A minibinder against an AraC family regulator from Bacteroidales

The surface covered by this minibinder lay near the N-terminus of its target, an AraC family helix-turn-helix protein from Bacteroidales. It comprised a helix face of mostly small residues, a neighbouring hydrophobic patch and a short strand, with charged side chains at the margins. Every structure here was computed, and every binding outcome is a prediction from a modelled interface, not a measurement.

Target sequence: MIKDNATEAVMRELNASYGIMTFDELLALTGYSPVELASAIGVLTAERKIQIRVNCLLDFPSGRHSCKELLFMRFRKLVSIHFMQHREVDFYASKLCISPKHLSTSVKTTSGRTVREWIRDAVIEEMKYHLLHSGQSVKELAARFNFPNISCFGKYFKTQTGMSPKTYRMSGEDVNLIVKSKK

Starting binder, 67 residues: MRRRYNWTPEERAEARREMLAGFEAFLAYLRRRGYPDADAIVEAAREGGDRYKDAVERGELPPEEDR

Computed backbone of the complex, before any changes:
């Protein structure tokens, strides 16, 4: 790779987004002029470090990652950003510009787990962390996680863990003081 | 090597055609965007590729087939 600031910036942004960038997104994120950015894209394309896809999307070259791998990586990133506020499959499918069925099939095939399981695991791990470490009431946590009420929060948690939020908090306080890593 | 090295010559040629077609479509896109200096932007993209090829000929960079 011809190493200069513009080519390095393009590769940094493409890696951070797990592929799939537009020219306009790169202009906004890197702050380079259109001439500088176009020059960098010409270099990277000639080196085969990037490839231009349909609709003029910049991406990793063919054969580096499957389309399913890239979709799964983007899905996981979206979950990490939005899981406290959005637990619906439709939200994530919309952000990825695909149907809910397409997302569900792709995630299951790639990871062996459903879309709902991925989202649910992120939510539950965060709930566990705050129940043990935040000092917030169950009512405050229900609001923080965007549940309509305490009952909905408690039902969601108990369905997945086998115990109520109150019971979970007490068990961690009595038996285990180890701080759990946030996902 | 299973990925690109397992491709037939026809698959390699098709991949090369796809890369070239994508780049030419990108240049056409840049012209359509309405930038005040669209010709300079398009030429900068082409010249970037030429800079890479010149650096390979001078021995400053490895050839593209290993990347």
């Amino acid at each position: 790779m011809i190493k200069d600031n513009a080519t390095e910036a393009v590769m940094r942004e493409l890696n951070a987004s797990y592929g799939i960038m537009t020219f306009d997104e790169l202009l906004a994120l890197t702050g380079y002029s259109p001439v500088e950015l176009a020059s960098a894209i010409g270099v990277l394309t000639a080196e085969r470090k990037i490839q231009i896809r349909v609709n003029c999307l910049l991406d990793f070259p063919s054969g580096r990652h499957s389309c399913k791998e890239l979709l799964f990586m983007r899905f996981r990133k979206l979950v990490s950003i939005h899981f406290m506020q959005h637990r619906e499959v439709d939200f994530y499918a919309s952000k990825l510009c695909i149907s809910p069925k397409h997302l569900s099939t792709s995630v299951k095939t790639t990871s062996g787990r459903t879309v709902r399981e991925w989202i649910r695991d992120a939510v539950i791990e965060e709930m566990k962390y705050h129940l043990l470490h935040s000092g917030q009431s169950v009512k405050e946590l229900a609001a923080r996680f965007n549940f309509p009420n305490i009952s909905c929060f408690g039902k969601y948690f108990k369905t997945q863990t086998g115990m109520s939020p109150k019971t979970y908090r007490m068990s961690g306080e009595d038996v285990n003081l180890i701080v759990k890593s946030k996902k | 090597m299973r990925r690109r090295y397992n491709w037939t010559p026809e698959e390699r040629a098709e991949a090369r055609r796809e890369m070239l077609a994508g780049f030419e479509a990108f240049l056409a896109y840049l012209r359509r965007r309405g930038y005040p200096d669209a010709d300079a932007i398009v030429e900068a993209a082409r010249e970037g590729g030429d800079r890479y090829k010149d650096a390979v000929e001078r021995g400053e960079l490895p050839p593209e087939e290993d990347r």

The binder's first helix laid Met19, Phe23, Phe26 and Leu30 against this surface, while its second helix and loops covered the adjoining ground. Each design made two edits to the template, meaning the best design so far.

Design 1. With Tyr29 to Lys and Gly48 to Leu in place, the binder was predicted to bind far worse. Tyr29 had rested against the target's Cys56, and Gly48 had grazed the target helix at Ser39, Gly42 and Val43. The variant could not be placed reliably, so its contacts were unknown. Leucine may have crowded the helix, or the lost ring may have mattered.

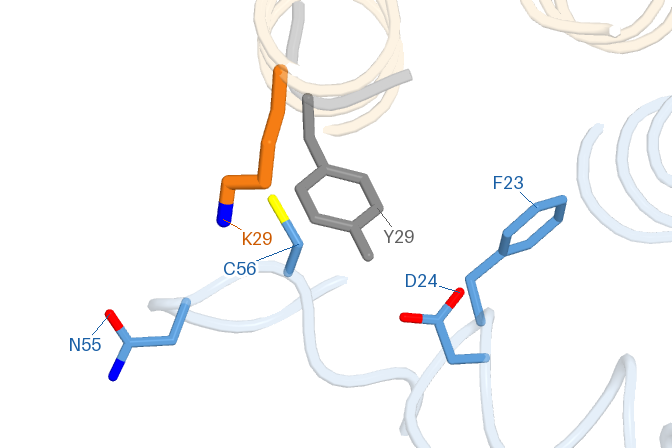
Tyr29 to Lys, overlaid on the earlier pose near target Phe23, Asp24, Asn55 and Cys56, with the old side chain gray, the new one orange and target residues blue. These views use one predicted model apiece and draw its polar contacts as dashes; only those that persist from model to model count as bonds in the text.

Design 2. Relative to the template, Ala25 to Leu with Lys53 to Phe was predicted to bind better. Ala25 had only brushed the target's Cys56, whereas leucine lay along the target strand at Ile52, Arg53 and Val54. In the second helix, phenylalanine met target Ala46 where lysine had found no steady partner. The binder shifted, and its Glu18 gained a salt bridge to target Arg48. Added nonpolar burial probably helped, though neither edit could be credited alone. This design became the template.

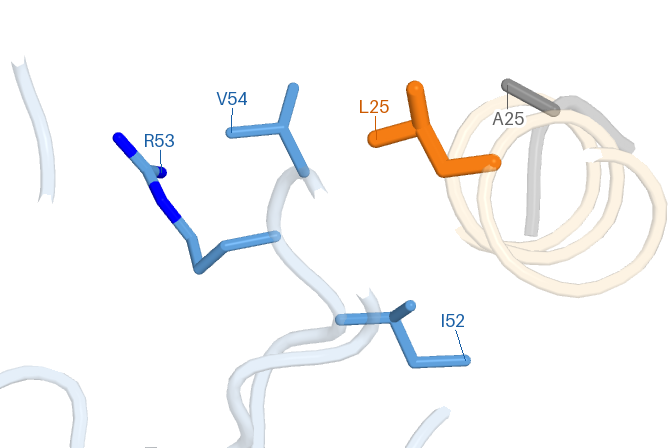
Ala25 to Leu beside target Ile52, Arg53 and Val54, with the old binder overlaid on the new pose.

Design 3. The prediction for Ala45 to Asp with Gly49 to Leu was a large loss in affinity. Both positions faced the target helix from the binder's second helix, Ala45 touching target Ala38 and Gly49 skimming target Gly42, Val43 and Ala46. No dependable pose emerged. Such closely apposed helices probably had little room for a charge or a bulky side chain.

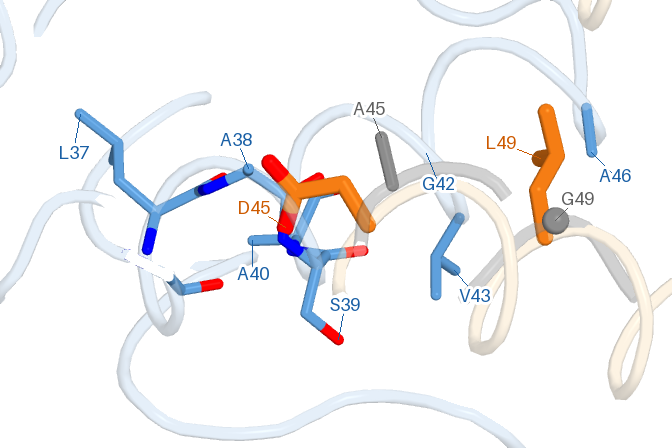
Ala45 to Asp and Gly49 to Leu, overlaid on the earlier pose along target Ala38, Gly42, Val43 and Ala46.

Design 4. With Ala15 to Glu and Tyr29 to Arg, both in the first helix, modelled binding was far worse. Glu15 kept alanine's contact with target Arg48 and added a salt bridge. Tyr29, however, had nestled among target Phe23, Asp24, Asn55 and Cys56, hydrogen bonding to Asp24, and arginine kept only Cys56 as the pose moved. The new charge pair apparently could not offset the lost aromatic packing.

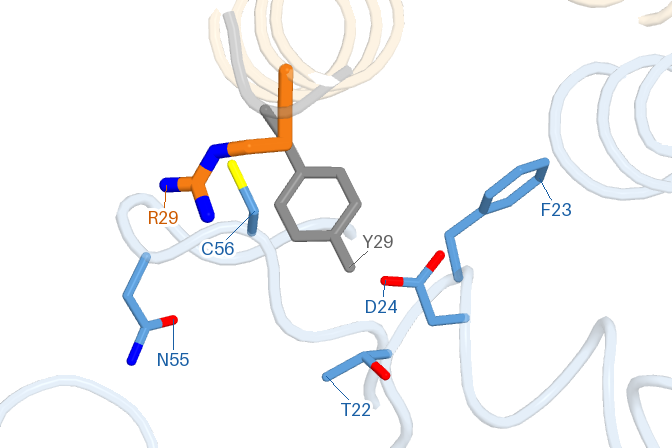
Tyr29 to Arg near target Phe23, Asp24, Asn55 and Cys56.

Design 5. Compared with the template, Tyr29 to Ile with Tyr35 to Ile was expected to bind worse. Both tyrosines, the latter in the loop between the helices, had touched target Phe23 and hydrogen bonded to target Asp24. In the altered pose, Ile29 had no lasting contact and Ile35 merely grazed target Tyr129. Isoleucine presumably lacked the reach and the hydroxyl that suited this partly polar patch.

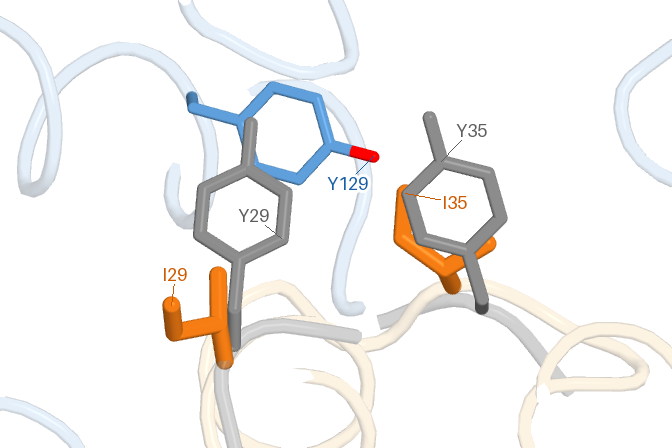
Tyr29 to Ile and Tyr35 to Ile with target Tyr129, the old binder overlaid on the new pose.

Design 6. For Leu25 to Lys with Tyr35 to Trp, the prediction was no real difference. Lysine loosened leucine's hold on the target strand. Tryptophan gave up the hydrogen bond to target Asp24 but still covered target Phe23 and Leu27 and also reached Pro34. Either both edits were tolerated or their effects cancelled, and neither was kept.

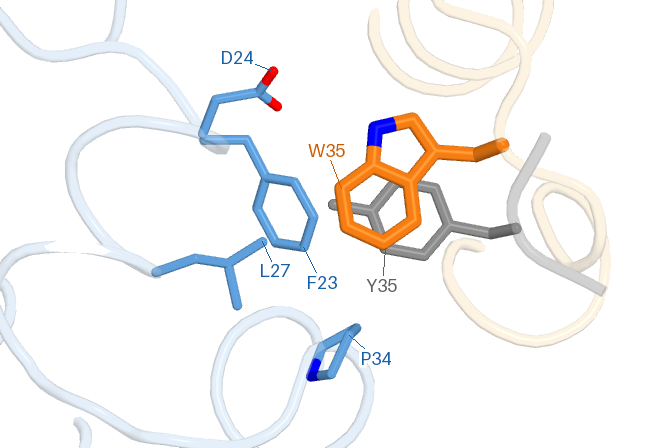
Tyr35 to Trp beside target Phe23, Asp24, Leu27 and Pro34.

Design 7. With Gly22 to Gln and Glu64 to Val in place, the binder was predicted to bind better. Gly22, in the first helix, had scarcely reached target Ile52. Glutamine fitted against target Thr45, Gln51 and Ile52 and hydrogen bonded to the backbone of Ile52, a natural partner for a side-chain amide. In the C-terminal loop, valine settled against target Glu47 and Arg48, where glutamate had made no stable contact. Either edit could have supplied the gain, and both passed into the new template.

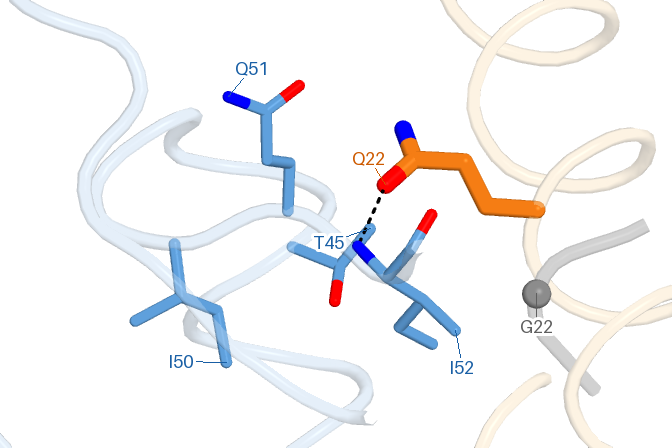
Gly22 to Gln beside target Thr45, Ile50, Gln51 and Ile52.

Design 8. Relative to this template, Phe26 to Asp with Ile41 to Val was computed to bind far worse. Phe26 had sat among the target's hydrophobic Phe23, Ala38, Ile52 and Leu57. Aspartate touched only target Cys56, and the binder shifted. Val41 preserved isoleucine's contact with target Pro34 and added target Phe23, so a charge facing a nonpolar hollow seemed the likelier cause.

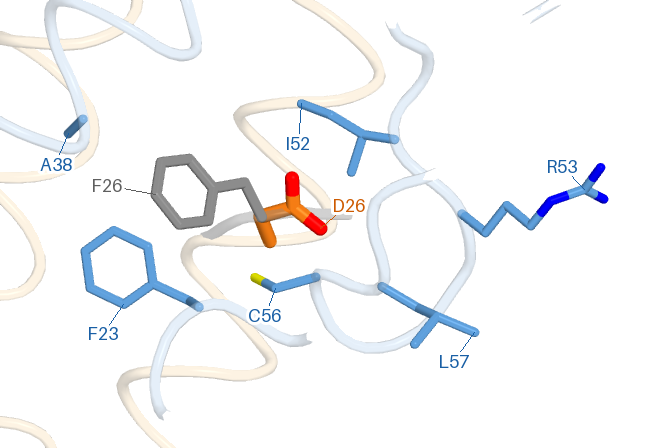
Phe26 to Asp with target Phe23, Ala38, Ile52, Cys56 and Leu57.

Design 9. The prediction for Arg32 to Ser with Glu65 to Trp was essentially unchanged affinity. Serine dropped the arginine's hydrogen bond to target Asn55. In the C-terminal loop, Glu65 had brushed target Arg48, and tryptophan found no regular partner. Both positions appeared peripheral, and the template stood.

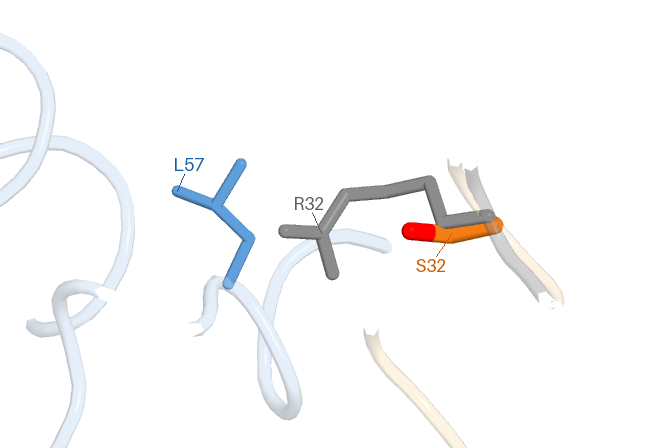
Arg32 to Ser with target Leu57, the old binder overlaid on the new pose.

Design 10. With Tyr35 to Asn and Ala44 to Met, the binder was expected to bind worse. Asparagine surrendered the ring's packing on target Phe23, Asp24 and Leu27, along with the hydrogen bond, and only skimmed target Tyr129. Methionine touched target Val35, just as alanine had. The contacts pointed to the missing ring, consistent with the earlier tolerance of tryptophan at position 35.

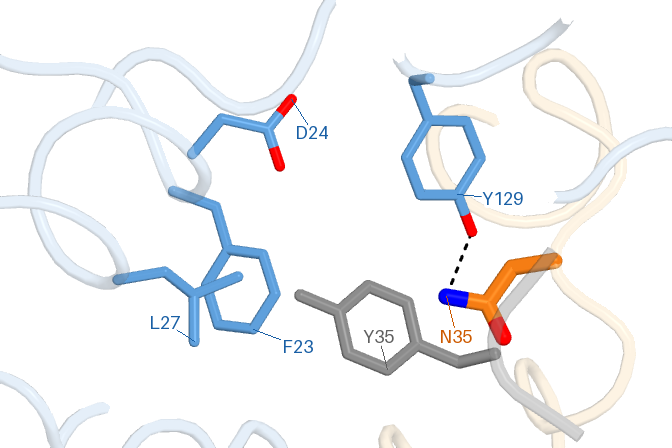
Tyr35 to Asn with target Phe23, Asp24, Leu27 and Tyr129.

Design 11. Against the template, Phe23 to Leu with Phe26 to Leu was predicted to bind about the same. The binder's Phe23 had covered target Gly42, Thr45 and Ile52, whereas Leu23 hardly reached Ile52. Leu26 held on to target Phe23 but left the rest of the hollow. The thinner contacts did not explain the even result, although both positions stayed hydrophobic. The template kept its phenylalanines.

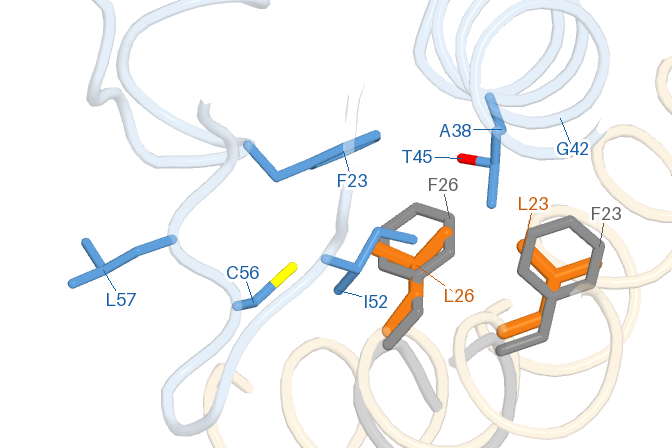
Phe23 to Leu and Phe26 to Leu with target Phe23, Ala38, Gly42, Thr45, Ile52 and Leu57.

Design 12. For Met19 to Asp with Phe26 to Thr, the computed result was a large loss in affinity. Asp19 traded methionine's contact with target Ala46 for a salt bridge to target Arg48, while Thr26 left the hydrophobic hollow for target Cys56. The binder moved, and its Gln22 lost the hydrogen bond to the target backbone. Threonine, unlike leucine, was perhaps too small and polar to anchor the helix.

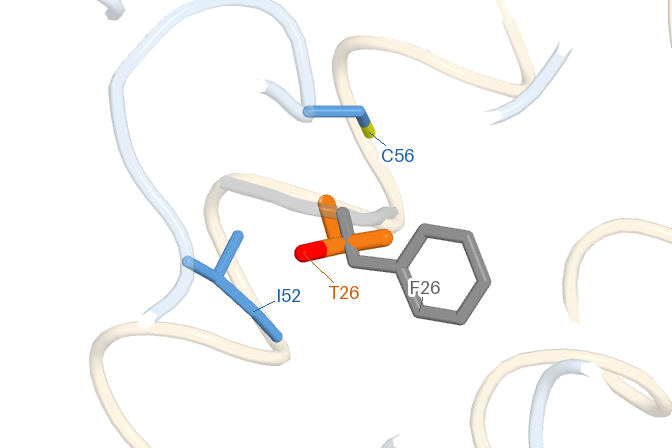
Phe26 to Thr near target Ile52 and Cys56, with the old binder overlaid on the new pose.

Design 13. With Tyr29 to Trp and Ala45 to His in place, predicted binding was far worse. Tryptophan spread over target Phe23, Asp24, Asn55 and Cys56, exchanging the hydrogen bond to Asp24 for one to the Asn55 backbone. Histidine extended beyond target Ala38 to Ile41 and Gly42. Meanwhile the binder's Phe23 came away from target Gly42, Thr45 and Ile52, suggesting that the added bulk disturbed the surrounding fit.

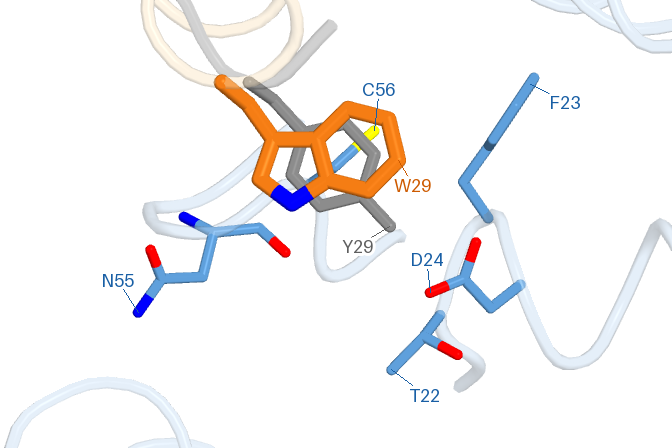
Tyr29 to Trp near target Phe23, Asp24, Asn55 and Cys56.

Design 14. Relative to the template, Ala15 to Gln with Gly49 to Val was modelled to bind worse. Both edits firmed up glancing contacts, glutamine hydrogen bonding to target Arg48 and valine pressing on target Gly42 and Ala46. Yet the binder's Gln22, Phe23 and Leu25 each lost some packing. Valine may have propped apart surfaces that glycine allowed to close.

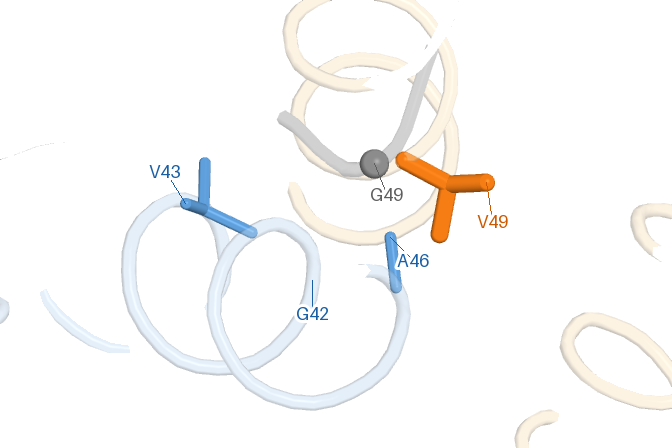
Gly49 to Val opposite target Gly42, Val43 and Ala46.

Design 15. The prediction for Arg33 to Tyr with Gly49 to Pro was a large drop in affinity. Arg33 had formed a salt bridge with target Asp24, which the uncharged tyrosine only brushed. Proline leaned on target Ala46 where glycine had made light contact, but it lacks the backbone NH needed within a helix. Both the lost charge pair and strain in the second helix were plausible causes.

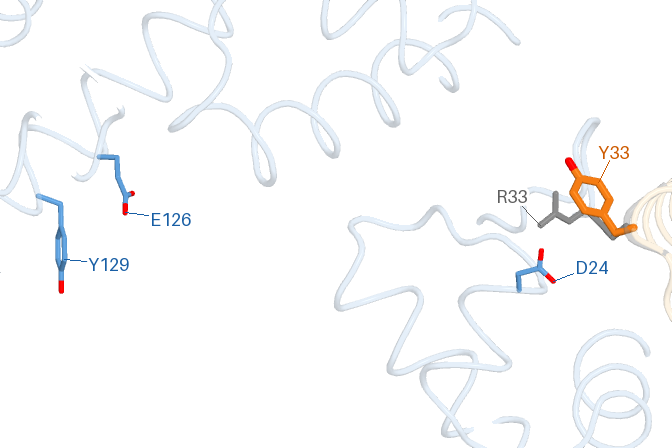
Arg33 to Tyr with target Asp24, Glu126 and Tyr129.

Design 16. With Phe23 to Gln and Leu25 to Ile, the binder was predicted to bind worse. Glutamine retained none of the ring's packing on target Gly42, Thr45 and Ile52. Isoleucine kept target Ile52 but missed Arg53 and Val54. Since designs with Leu23 or Lys25 had held level, polarity at position 23 was a reasonable, though unproven, explanation.

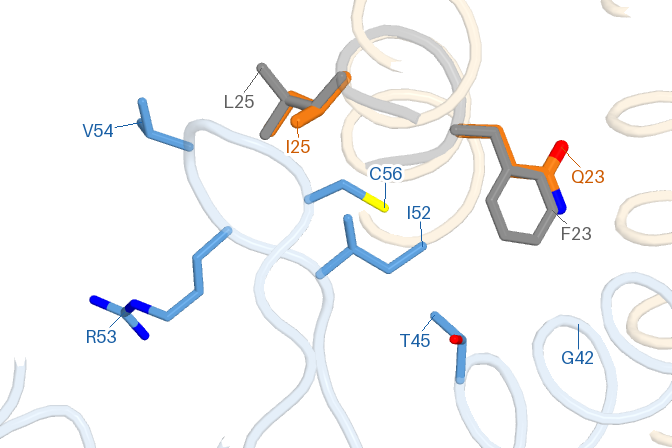
Phe23 to Gln and Leu25 to Ile with target Gly42, Thr45, Ile52, Arg53 and Val54.

Design 7 was the best overall, with a confidently modelled interface and far better predicted binding than the start. It carried Gly22 to Gln, Ala25 to Leu, Lys53 to Phe and Glu64 to Val.

Final sequence: MRRRYNWTPEERAEARREMLAQFELFLAYLRRRGYPDADAIVEAAREGGDRYFDAVERGELPPVEDR

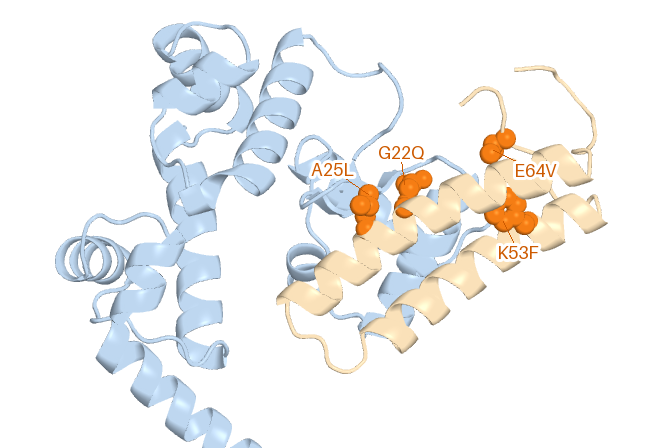
The final complex, with the target pale blue, the binder pale orange and side chains that differ from the start as orange spheres.

Because edits came in pairs, the preference at any one position remained an inference. The predictions favored a hydrophobic centre on the binder's first helix, with phenylalanine or leucine at position 23, near target Ile52, and at position 26, against target Phe23. Around the target's Phe23 and Asp24, they favored tyrosine at binder position 29, an aromatic ring at 35 and a salt-bridging arginine at 33. Predicted gains came from filling unused space at the edges, with the binder's Gln22 and Leu25 along the target strand and its nonpolar Phe53 and Val64 near the end of the target helix, although Leu25 appeared replaceable.

Where the binder's second helix approached the target helix, the predictions favored keeping Ala45, Gly48 and Gly49 small. They disfavored bulk, charge or proline on that face, polar side chains at binder positions 23 and 26, and new polar contacts at the rim that came with a loss of central packing.